The target is a WxL domain-containing protein from Cytophagales, and the sequence used here may represent a single domain of it. Its binding site is built from strands and loops, with a few nonpolar side chains set among many acidic ones. The binder is a helical minibinder of 73 residues.

Target sequence: MKNVIKLRMLAAVALVSFAFTSKAFAQLPTDNENVYVSLELQGVLDLTLVTNPNLDFVFSTIPQYQNGITKTNATELRVEATVAWDLAVNAETATWENFETYSSAGSTAVLSDIIGVRAIDAAGNSLIDGGGVANTYFNLTGTDQLPIIGDVTGTVDAGDAPGAPGSYLTSPDTHQFRIDYRLSPGLDTYTAGYYGINLIYTLAEDL

Starting binder sequence: SSDEDDRRIEEAARRVAEFRRRAERLGIGRRIDPLVQLLAQFLEGVYETGDSERLEWYEDYLERKERALDRAE

Structure prediction before any mutation:
């Protein structure tokens, strides 16, 4: 009888202690304060020229005048972006600046349109696909912008954020592009000399 | 023909103007001003050259931008 009474008392004390602690937690005041937090994730576009900014063409043979000169992989660009983008190119001026002439014959008004461009992905595929003709060079016009990377044919838009949004760190090869150049044949109508022009590459946010 | 190309260029110009109006209605007009400028300048290059291949490229490019805008609506 004493052991049964002691066991029931121990059980009763445990129940009261448990109920007391439960009530104490339920009776404690909660005190809450709210902090409003806002986050702005801005679009970021970053274009880096990886290669030498200077590019020269020398026409010194009849076959070069007859055929033009092509330079492959002459410019390499890296894009880091958190939004979709297109890349465009334009000449800074509609005509080349003439620094020196070697002849009195011909015109010194060399047009920007002698410059053909195309963009190439890391696998060697053209990213410009005008009118269904892959690997086509497209000549500049005046100072007008020409889109060269962005919406291309195929299942992947090079200007879209691949995989994780905009991350060069996760997909660097899909965000580094090669530009090929071609100067037009038939430049013998221009005065022999030394000329220069600047090209401008511009990122535009895409939808 | 060059007359047909001129009509296509005029239609493309109207589509660019409508693209801008649609973007303004969505409240993104300022954000995509560089893209609209690119659409206009690319079309100017098409007009200046009279190149039918460049016109076909432009029309495909514009259609893709219009589809992207459709998805934003």
């Amino acid at each position: 009888m004493k052991n049964v009474i002691k066991l029931r008392m121990l059980a009763a004390v445990a129940l009261v202690s448990f109920a007391f602690t439960s009530k104490a937690f339920a009776q404690l005041p909660t005190d809450n304060e709210n902090v409003y937090v806002s986050l702005e994730l801005q679009g970021v576009l970053d274009l880096t020229l990886v290669t030498n900014p200077n590019l020269d063409f020398v026409f010194s043979t009849i076959p070069q005048y007859q055929n033009g000169i092509t330079k492959t992989n002459a410019t390499e660009l890296r894009v880091e972006a958190t939004v979709a983008w297109d890349l465009a190119v334009n000449a800074e001026t509609a005509t080349w600046e003439n620094f020196e002439t070697y002849s009195s014959a011909g015109s010194t008004a060399v047009l920007s349109d002698i410059i053909g461009v195309r963009a190439i992905d890391a696998a060697g595929n053209s990213l410009i696909d005008g009118g269904g003709v892959a690997n086509t060079y497209f000549n500049l016009t005046g100072t007008d912008q020409l889109p060269i990377i962005g919406d291309v044919t195929g299942t992947v838009d090079a200007g879209d954020a691949p995989g994780a949004p905009g991350s060069y760190l996760t997909s660097p090869d899909t965000h580094q592009f090669r530009i090929d150049y071609r100067l037009s044949p038939g430049l013998d109508t221009y005065t022999a000399g030394y000329y220069g022009i600047n090209l401008i590459y511009t990122l535009a946010e895409d939808l | 023909s060059s007359d047909e190309d001129d009509r296509r260029i005029e239609e493309a110009a109207r589509r660019v103007a409508e693209f801008r109006r649609r973007a303004e209605r969505l409240g993104i007009g300022r954000r995509i001003d560089p893209l609209v400028q690119l659409l206009a300048q690319f079309l100017e290059g098409v007009y200046e050259t009279g190149d039918s291949e460049r016109l076909e490229w432009y029309e495909d490019y514009l259609e893709r931008k219009e589809r992207a805008l459709d998805r934003a609506e």

Binder helices 2 and 3 form the starting interface. Binder Leu38, Phe42, Trp57 and Tyr61 gather around target Pro147, while binder Ile32, Ala68 and Leu69 meet target Leu207. Binder Arg31 and Lys65 form salt bridges with the target's acidic residues. All structures and binding outcomes described here are computed, not measured. Each candidate makes its substitutions in the binder that is the running best at that point.

## Candidate 1: I32Y

The substitution I32Y is predicted to diminish binding greatly. Binder Ile32, in helix 2, rests against target Leu207, and with tyrosine there the complex has no reliable predicted arrangement. A large ring with a polar tip probably fits poorly into this aliphatic contact. The starting design remains the running best.

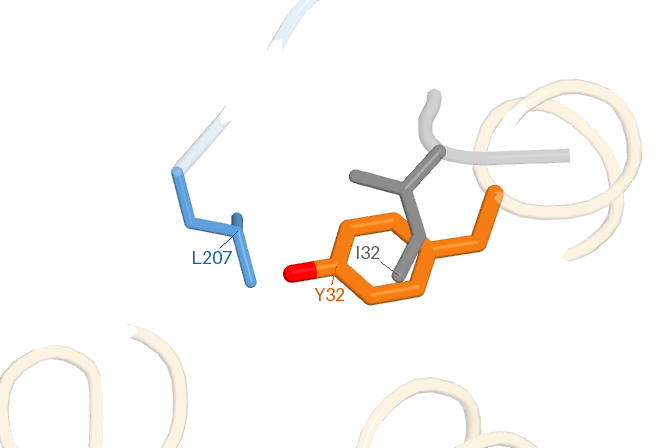
I32Y is overlaid on the earlier design's pose beside target Leu207, with the old side chain in gray, the new one in orange and the target in blue. These views use one predicted model apiece and draw its polar contacts as dashes; the discussion ignores those that don't recur across predictions.

## Candidate 2: F42Y

With F42Y, the candidate comes out far behind in the prediction. Binder Phe42, in helix 2, lies against target Leu146 and Pro147, whereas the variant cannot be placed with certainty. Tyrosine adds only a hydroxyl, which may be crowded or lack a hydrogen-bond partner on this nonpolar patch.

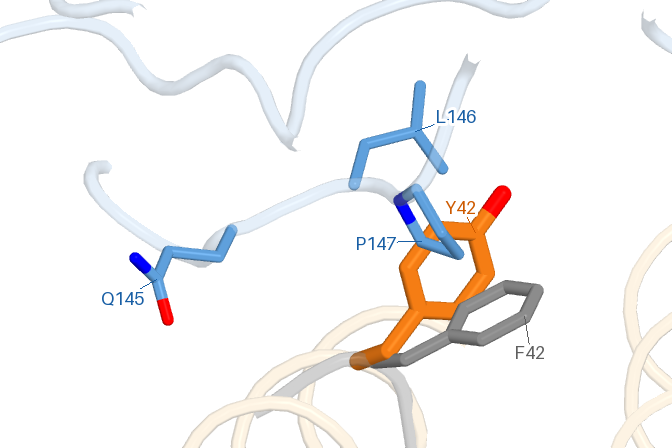
F42Y is superimposed on the earlier pose, with target Gln145, Leu146 and Pro147.

## Candidate 3: D60R

The substitution D60R is predicted to boost binding. Neither aspartate nor arginine at this helix 3 position makes a persistent target contact at this stage, so the contacts do not explain the gain. Exchanging a negative charge for a positive one may improve longer-range attraction to the acidic site. D60R is carried forward.

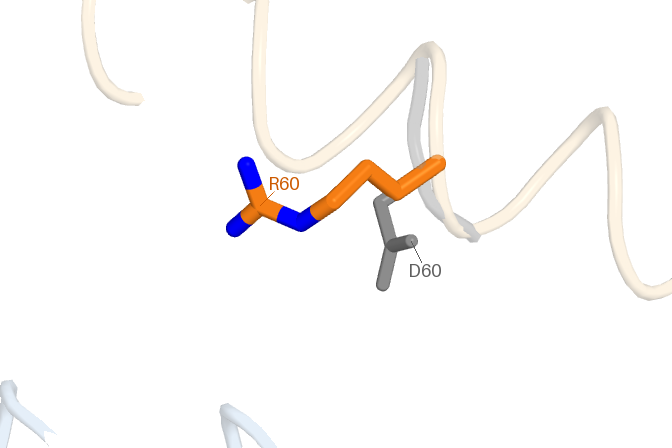
D60R is shown with no target residue near enough to be drawn.

## Candidate 4: E44R

With E44R, predicted binding is sharply reduced. Binder Glu44, in helix 2, lies against target Asp144, and arginine turns this like-charge pairing into a salt bridge. Elsewhere, binder Arg54 gains contact with target Phe138, but binder Pro34 and Leu38 lose their respective contacts with target Ala204 and Ala88. In this background, the salt bridge may come with a shift of helix 2 that costs more than it returns. The substitution is not kept.

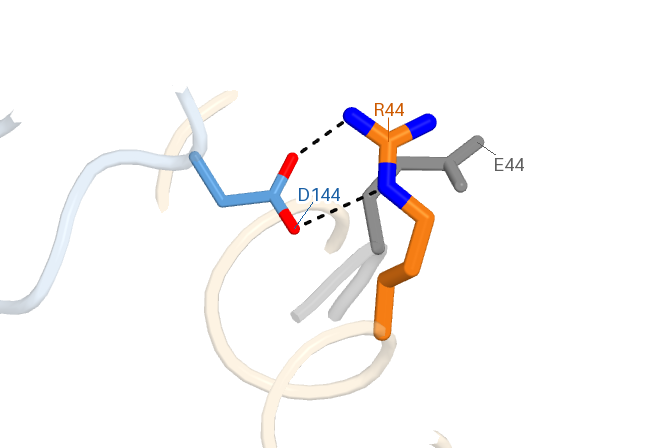
E44R is shown beside target Asp144.

## Candidate 5: I32Y

I32Y recurs, now in the design carrying D60R, and is again predicted to bind far worse. The contact of binder Ile32 with target Leu207 gives way to a complex of uncertain geometry. Arginine at binder position 60 evidently does not make the tyrosine tolerable.

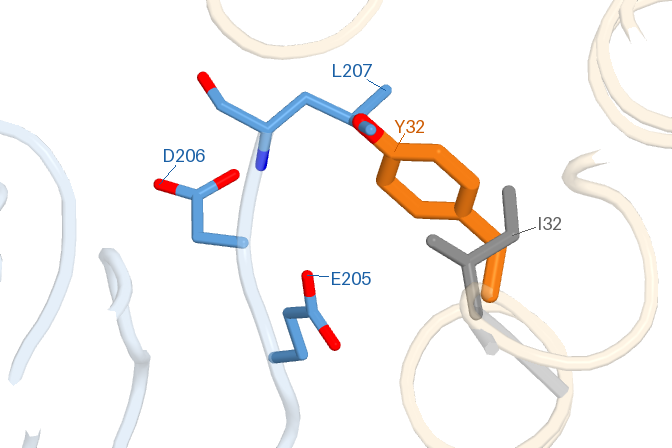
I32Y is laid over the earlier pose, near target Glu205, Asp206 and Leu207.

## Candidate 6: W57R

W57R leaves the candidate far behind the running best in the prediction. Binder Trp57, in helix 3, spans target Ile128, Phe138, Leu146 and Pro147. Arginine retains only Phe138 among these and adds a hydrogen bond to the backbone of target Asp129. That bond appears to be poor compensation for the broad nonpolar surface of the indole ring, and Trp57 stays.

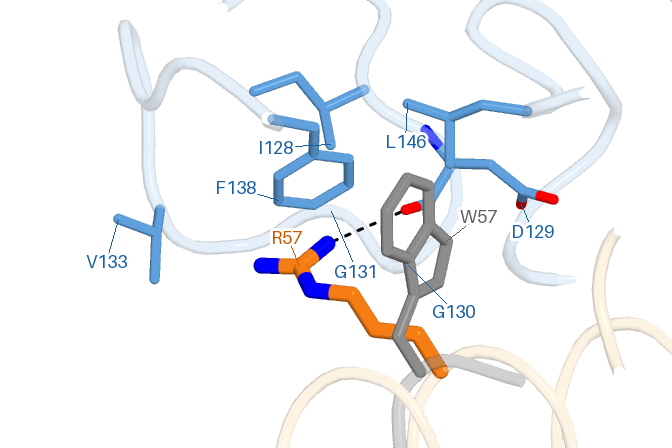
W57R is shown among target residues including Ile128, Asp129, Phe138 and Leu146.

## Candidate 7: R31E+Q41R+R71Q

The combination R31E+Q41R+R71Q is predicted to diminish binding severely, and it yields no dependable pose. In the running best, binder Arg31 forms a salt bridge with target Glu205, and binder Gln41 sits against target Asp144 and Gln145, hydrogen bonding to the latter's backbone. Binder Arg71 has no lasting contact. Charge repulsion at position 31 and loss of the glutamine's hydrogen bond are both plausible causes, but neither is tested separately.

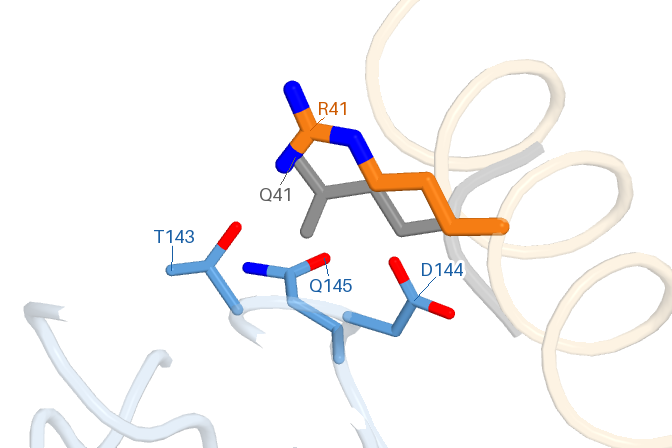
Q41R is shown with target Thr143, Asp144 and Gln145.

## Candidate 8: L38M+R54Y+R71L

For L38M+R54Y+R71L, predicted binding is greatly reduced, and the binder's placement becomes unclear. Binder Leu38 had nestled against target Ala88, Gln145 and Pro147, and binder Arg54 had donated a hydrogen bond to the backbone of target Asn139. The more flexible methionine may fit less snugly, and tyrosine may fail to reproduce that bond. Their effects cannot be separated from that of R71L.

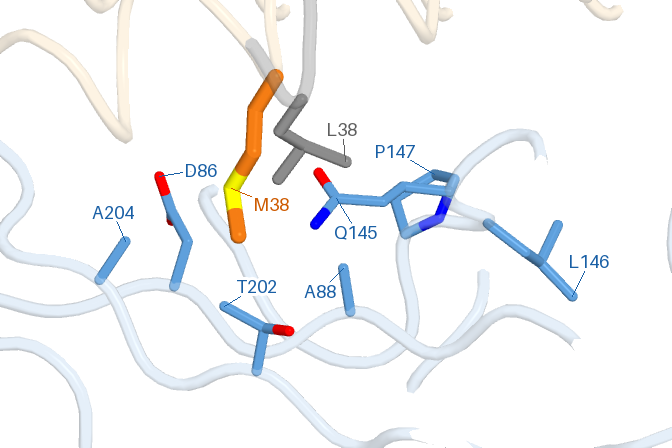
L38M is shown facing target residues including Ala88, Gln145, Pro147 and Ala204.

## Candidate 9: R31V+F42G+Y61M

The candidate carrying R31V+F42G+Y61M is predicted to bind much worse, with no well-defined complex. Valine cannot form the salt bridge of binder Arg31 with target Glu205. Glycine removes the ring covering target Leu146 and Pro147 and tends to destabilize helices. Methionine lacks the hydroxyl of binder Tyr61, which hydrogen bonds to target Asp86. Any of these losses could contribute.

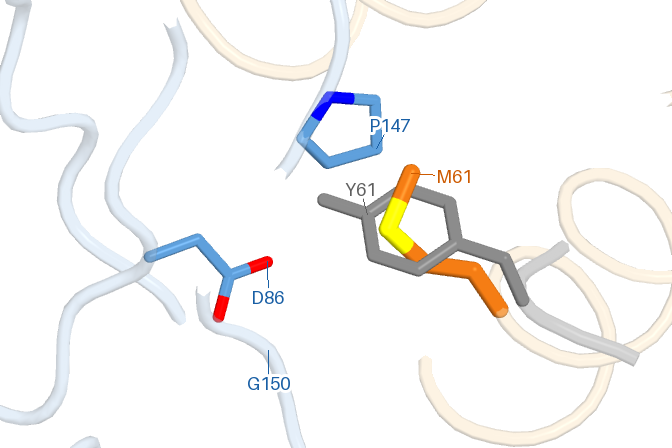
Y61M is overlaid on the earlier pose, with target Asp86, Pro147 and Gly150.

## Candidate 10: L35K

L35K is predicted to diminish binding by a wide margin. Binder Leu35, in helix 2, only grazes target Asp86, Ala204, Glu205 and Asp206, and the lysine variant finds no reliable position on the target. Although the acidic neighbors might seem to suit lysine, the leucine may support the packing of the binder's own helices, where a buried charge would be costly.

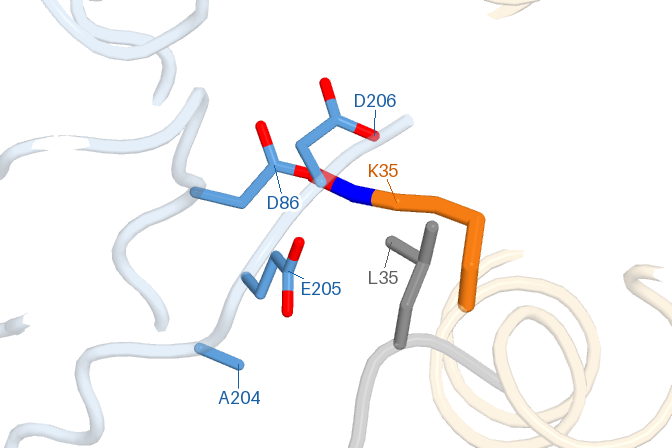
L35K is shown near target Asp86, Ala204, Glu205 and Asp206.

## Candidate 11: T49S

With T49S, predicted binding is improved. Binder Thr49, in helix 2, rests on target Thr141, which the serine only brushes. Dropping a methyl group while keeping the hydroxyl might let this part of the helix settle more easily, although the contacts give no clear reason for the gain. T49S joins D60R in the running best.

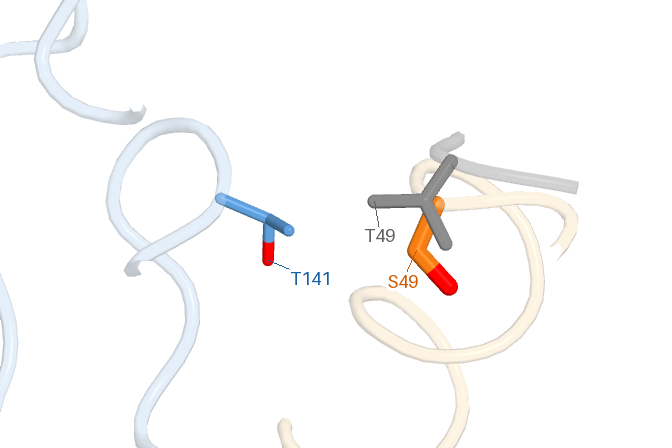
T49S is shown beside target Thr141.

## Candidate 12: F19I+L38F+G45P

The combination F19I+L38F+G45P comes out far behind in the prediction and gives no trustworthy pose. Beforehand, binder Phe19, in helix 1, lightly touches target Leu207, and binder Gly45 makes marginal contact with target Thr141 and Asp144. Proline may kink helix 2, and phenylalanine may overfill the space that binder Leu38 occupies against target Ala88, Gln145 and Pro147. No single substitution can be assigned the loss.

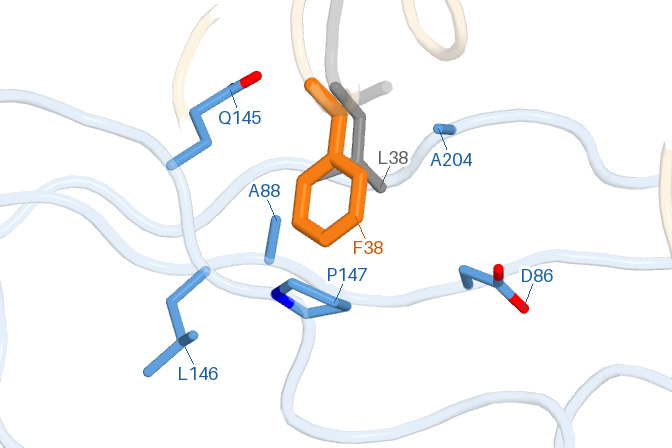
L38F is superimposed on the earlier pose, among target residues including Ala88, Gln145 and Pro147.

## Candidate 13: E48R

The E48R candidate is predicted to bind worse than the running best. Binder Glu48, in helix 2, holds a like charge near target Asp144, whereas arginine forms a salt bridge with it and also contacts target Thr141. These apparently favorable changes do not account for the result, and the candidate is set aside.

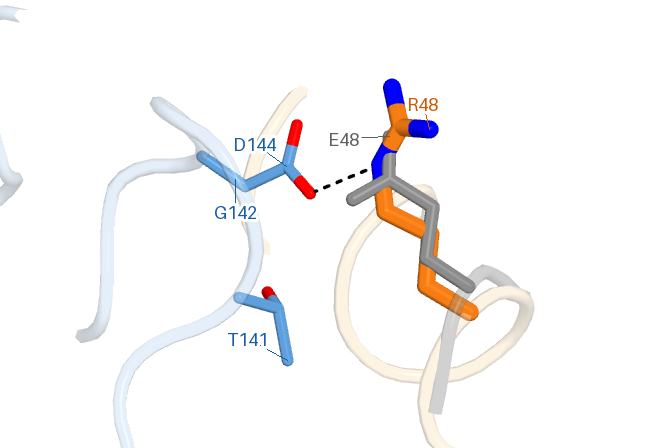
E48R is shown with target Thr141, Gly142 and Asp144.

## Candidate 14: L38I+E44R+E48R

The combination L38I+E44R+E48R comes out ahead in the prediction. Binder Ile38 keeps the leucine's contacts with target Ala88, Gln145 and Pro147. Binder Arg44 and Arg48 replace two glutamates near target Asp144 and both form salt bridges with it, while binder Gln37 gains a hydrogen bond to target Gln145.

Each arginine had reduced predicted binding when introduced singly, so the benefit depends on context. The β-branched isoleucine may seat helix 2 in a way that accommodates both salt bridges, or the arginines may work as a pair. L38I is never tested alone, and the single E44R candidate also lacked T49S, so the credit belongs to the set. All three substitutions are carried forward.

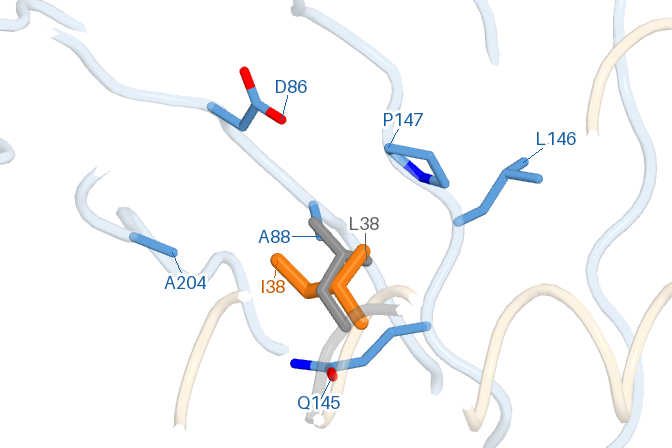
L38I is shown against target residues including Ala88, Gln145 and Pro147.

## Candidate 15: I38L+F42K+A68Q

With I38L+F42K+A68Q, predicted binding is greatly reduced and the bound geometry is unresolved. I38L restores the original leucine, F42K puts a charge where binder Phe42 covered target Leu146 and Pro147, and A68Q puts a larger polar group where binder Ala68 met target Leu207. The lysine is a reasonable suspect, given the result for F42Y, but its effect is not isolated.

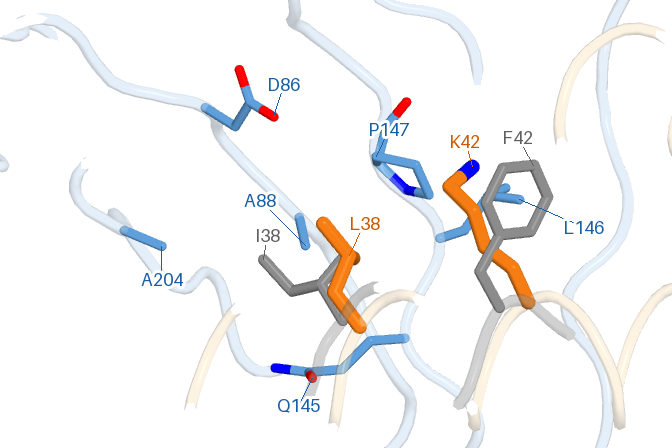
F42K and I38L are laid over the earlier pose, with target residues including Ala88, Leu146 and Pro147.

## The resulting design

The overall best is candidate 14, which carries L38I+E44R+E48R+T49S+D60R. It has a well-defined modelled interface and is predicted to bind far better than the starting design.

Final binder sequence: SSDEDDRRIEEAARRVAEFRRRAERLGIGRRIDPLVQILAQFLRGVYRSGDSERLEWYERYLERKERALDRAE

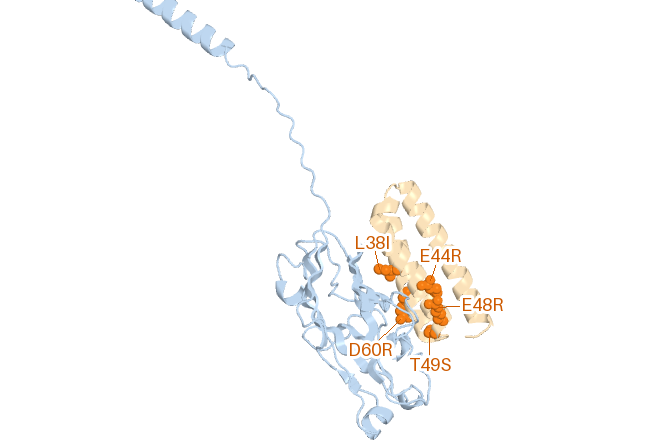
The whole final complex is shown with the target in pale blue, the binder in pale orange and the side chains that differ from the start as orange spheres.

The predictions favor a closely fitted nonpolar center. Binder Phe42 covers target Leu146 and Pro147, binder Trp57 spreads over target Ile128, Phe138 and Leu146, and a branched aliphatic residue at binder position 38 meets target Ala88 and Pro147. A second nonpolar cluster, binder Phe19, Ile32, Ala68 and Leu69, surrounds target Leu207. Polar groups supply hydrogen bonds alongside, from binder Gln37 and Gln41 to target Gln145 and from binder Tyr61 to target Asp86.

Around this center, the predictions favor positive charge at particular places. In the final model, binder Arg31 pairs with target Glu205, binder Arg64 with target Asp129, and binder Lys65 with target Asp86 and Asp206. Binder Arg54 and Arg60 hydrogen bond to the target backbone at Asn139 and Gly130, respectively. Binder Arg44 and Arg48 engage target Asp144, but come out ahead only when introduced together with Ile38, and serine is preferred to threonine at nearby binder position 49.

The predictions disfavor tyrosine at binder positions 32 and 42, and a positive charge in place of binder Leu35 or Trp57. Even on this acidic site, a new salt bridge does not by itself ensure better predicted binding, and the favored designs add charge while leaving the nonpolar center intact.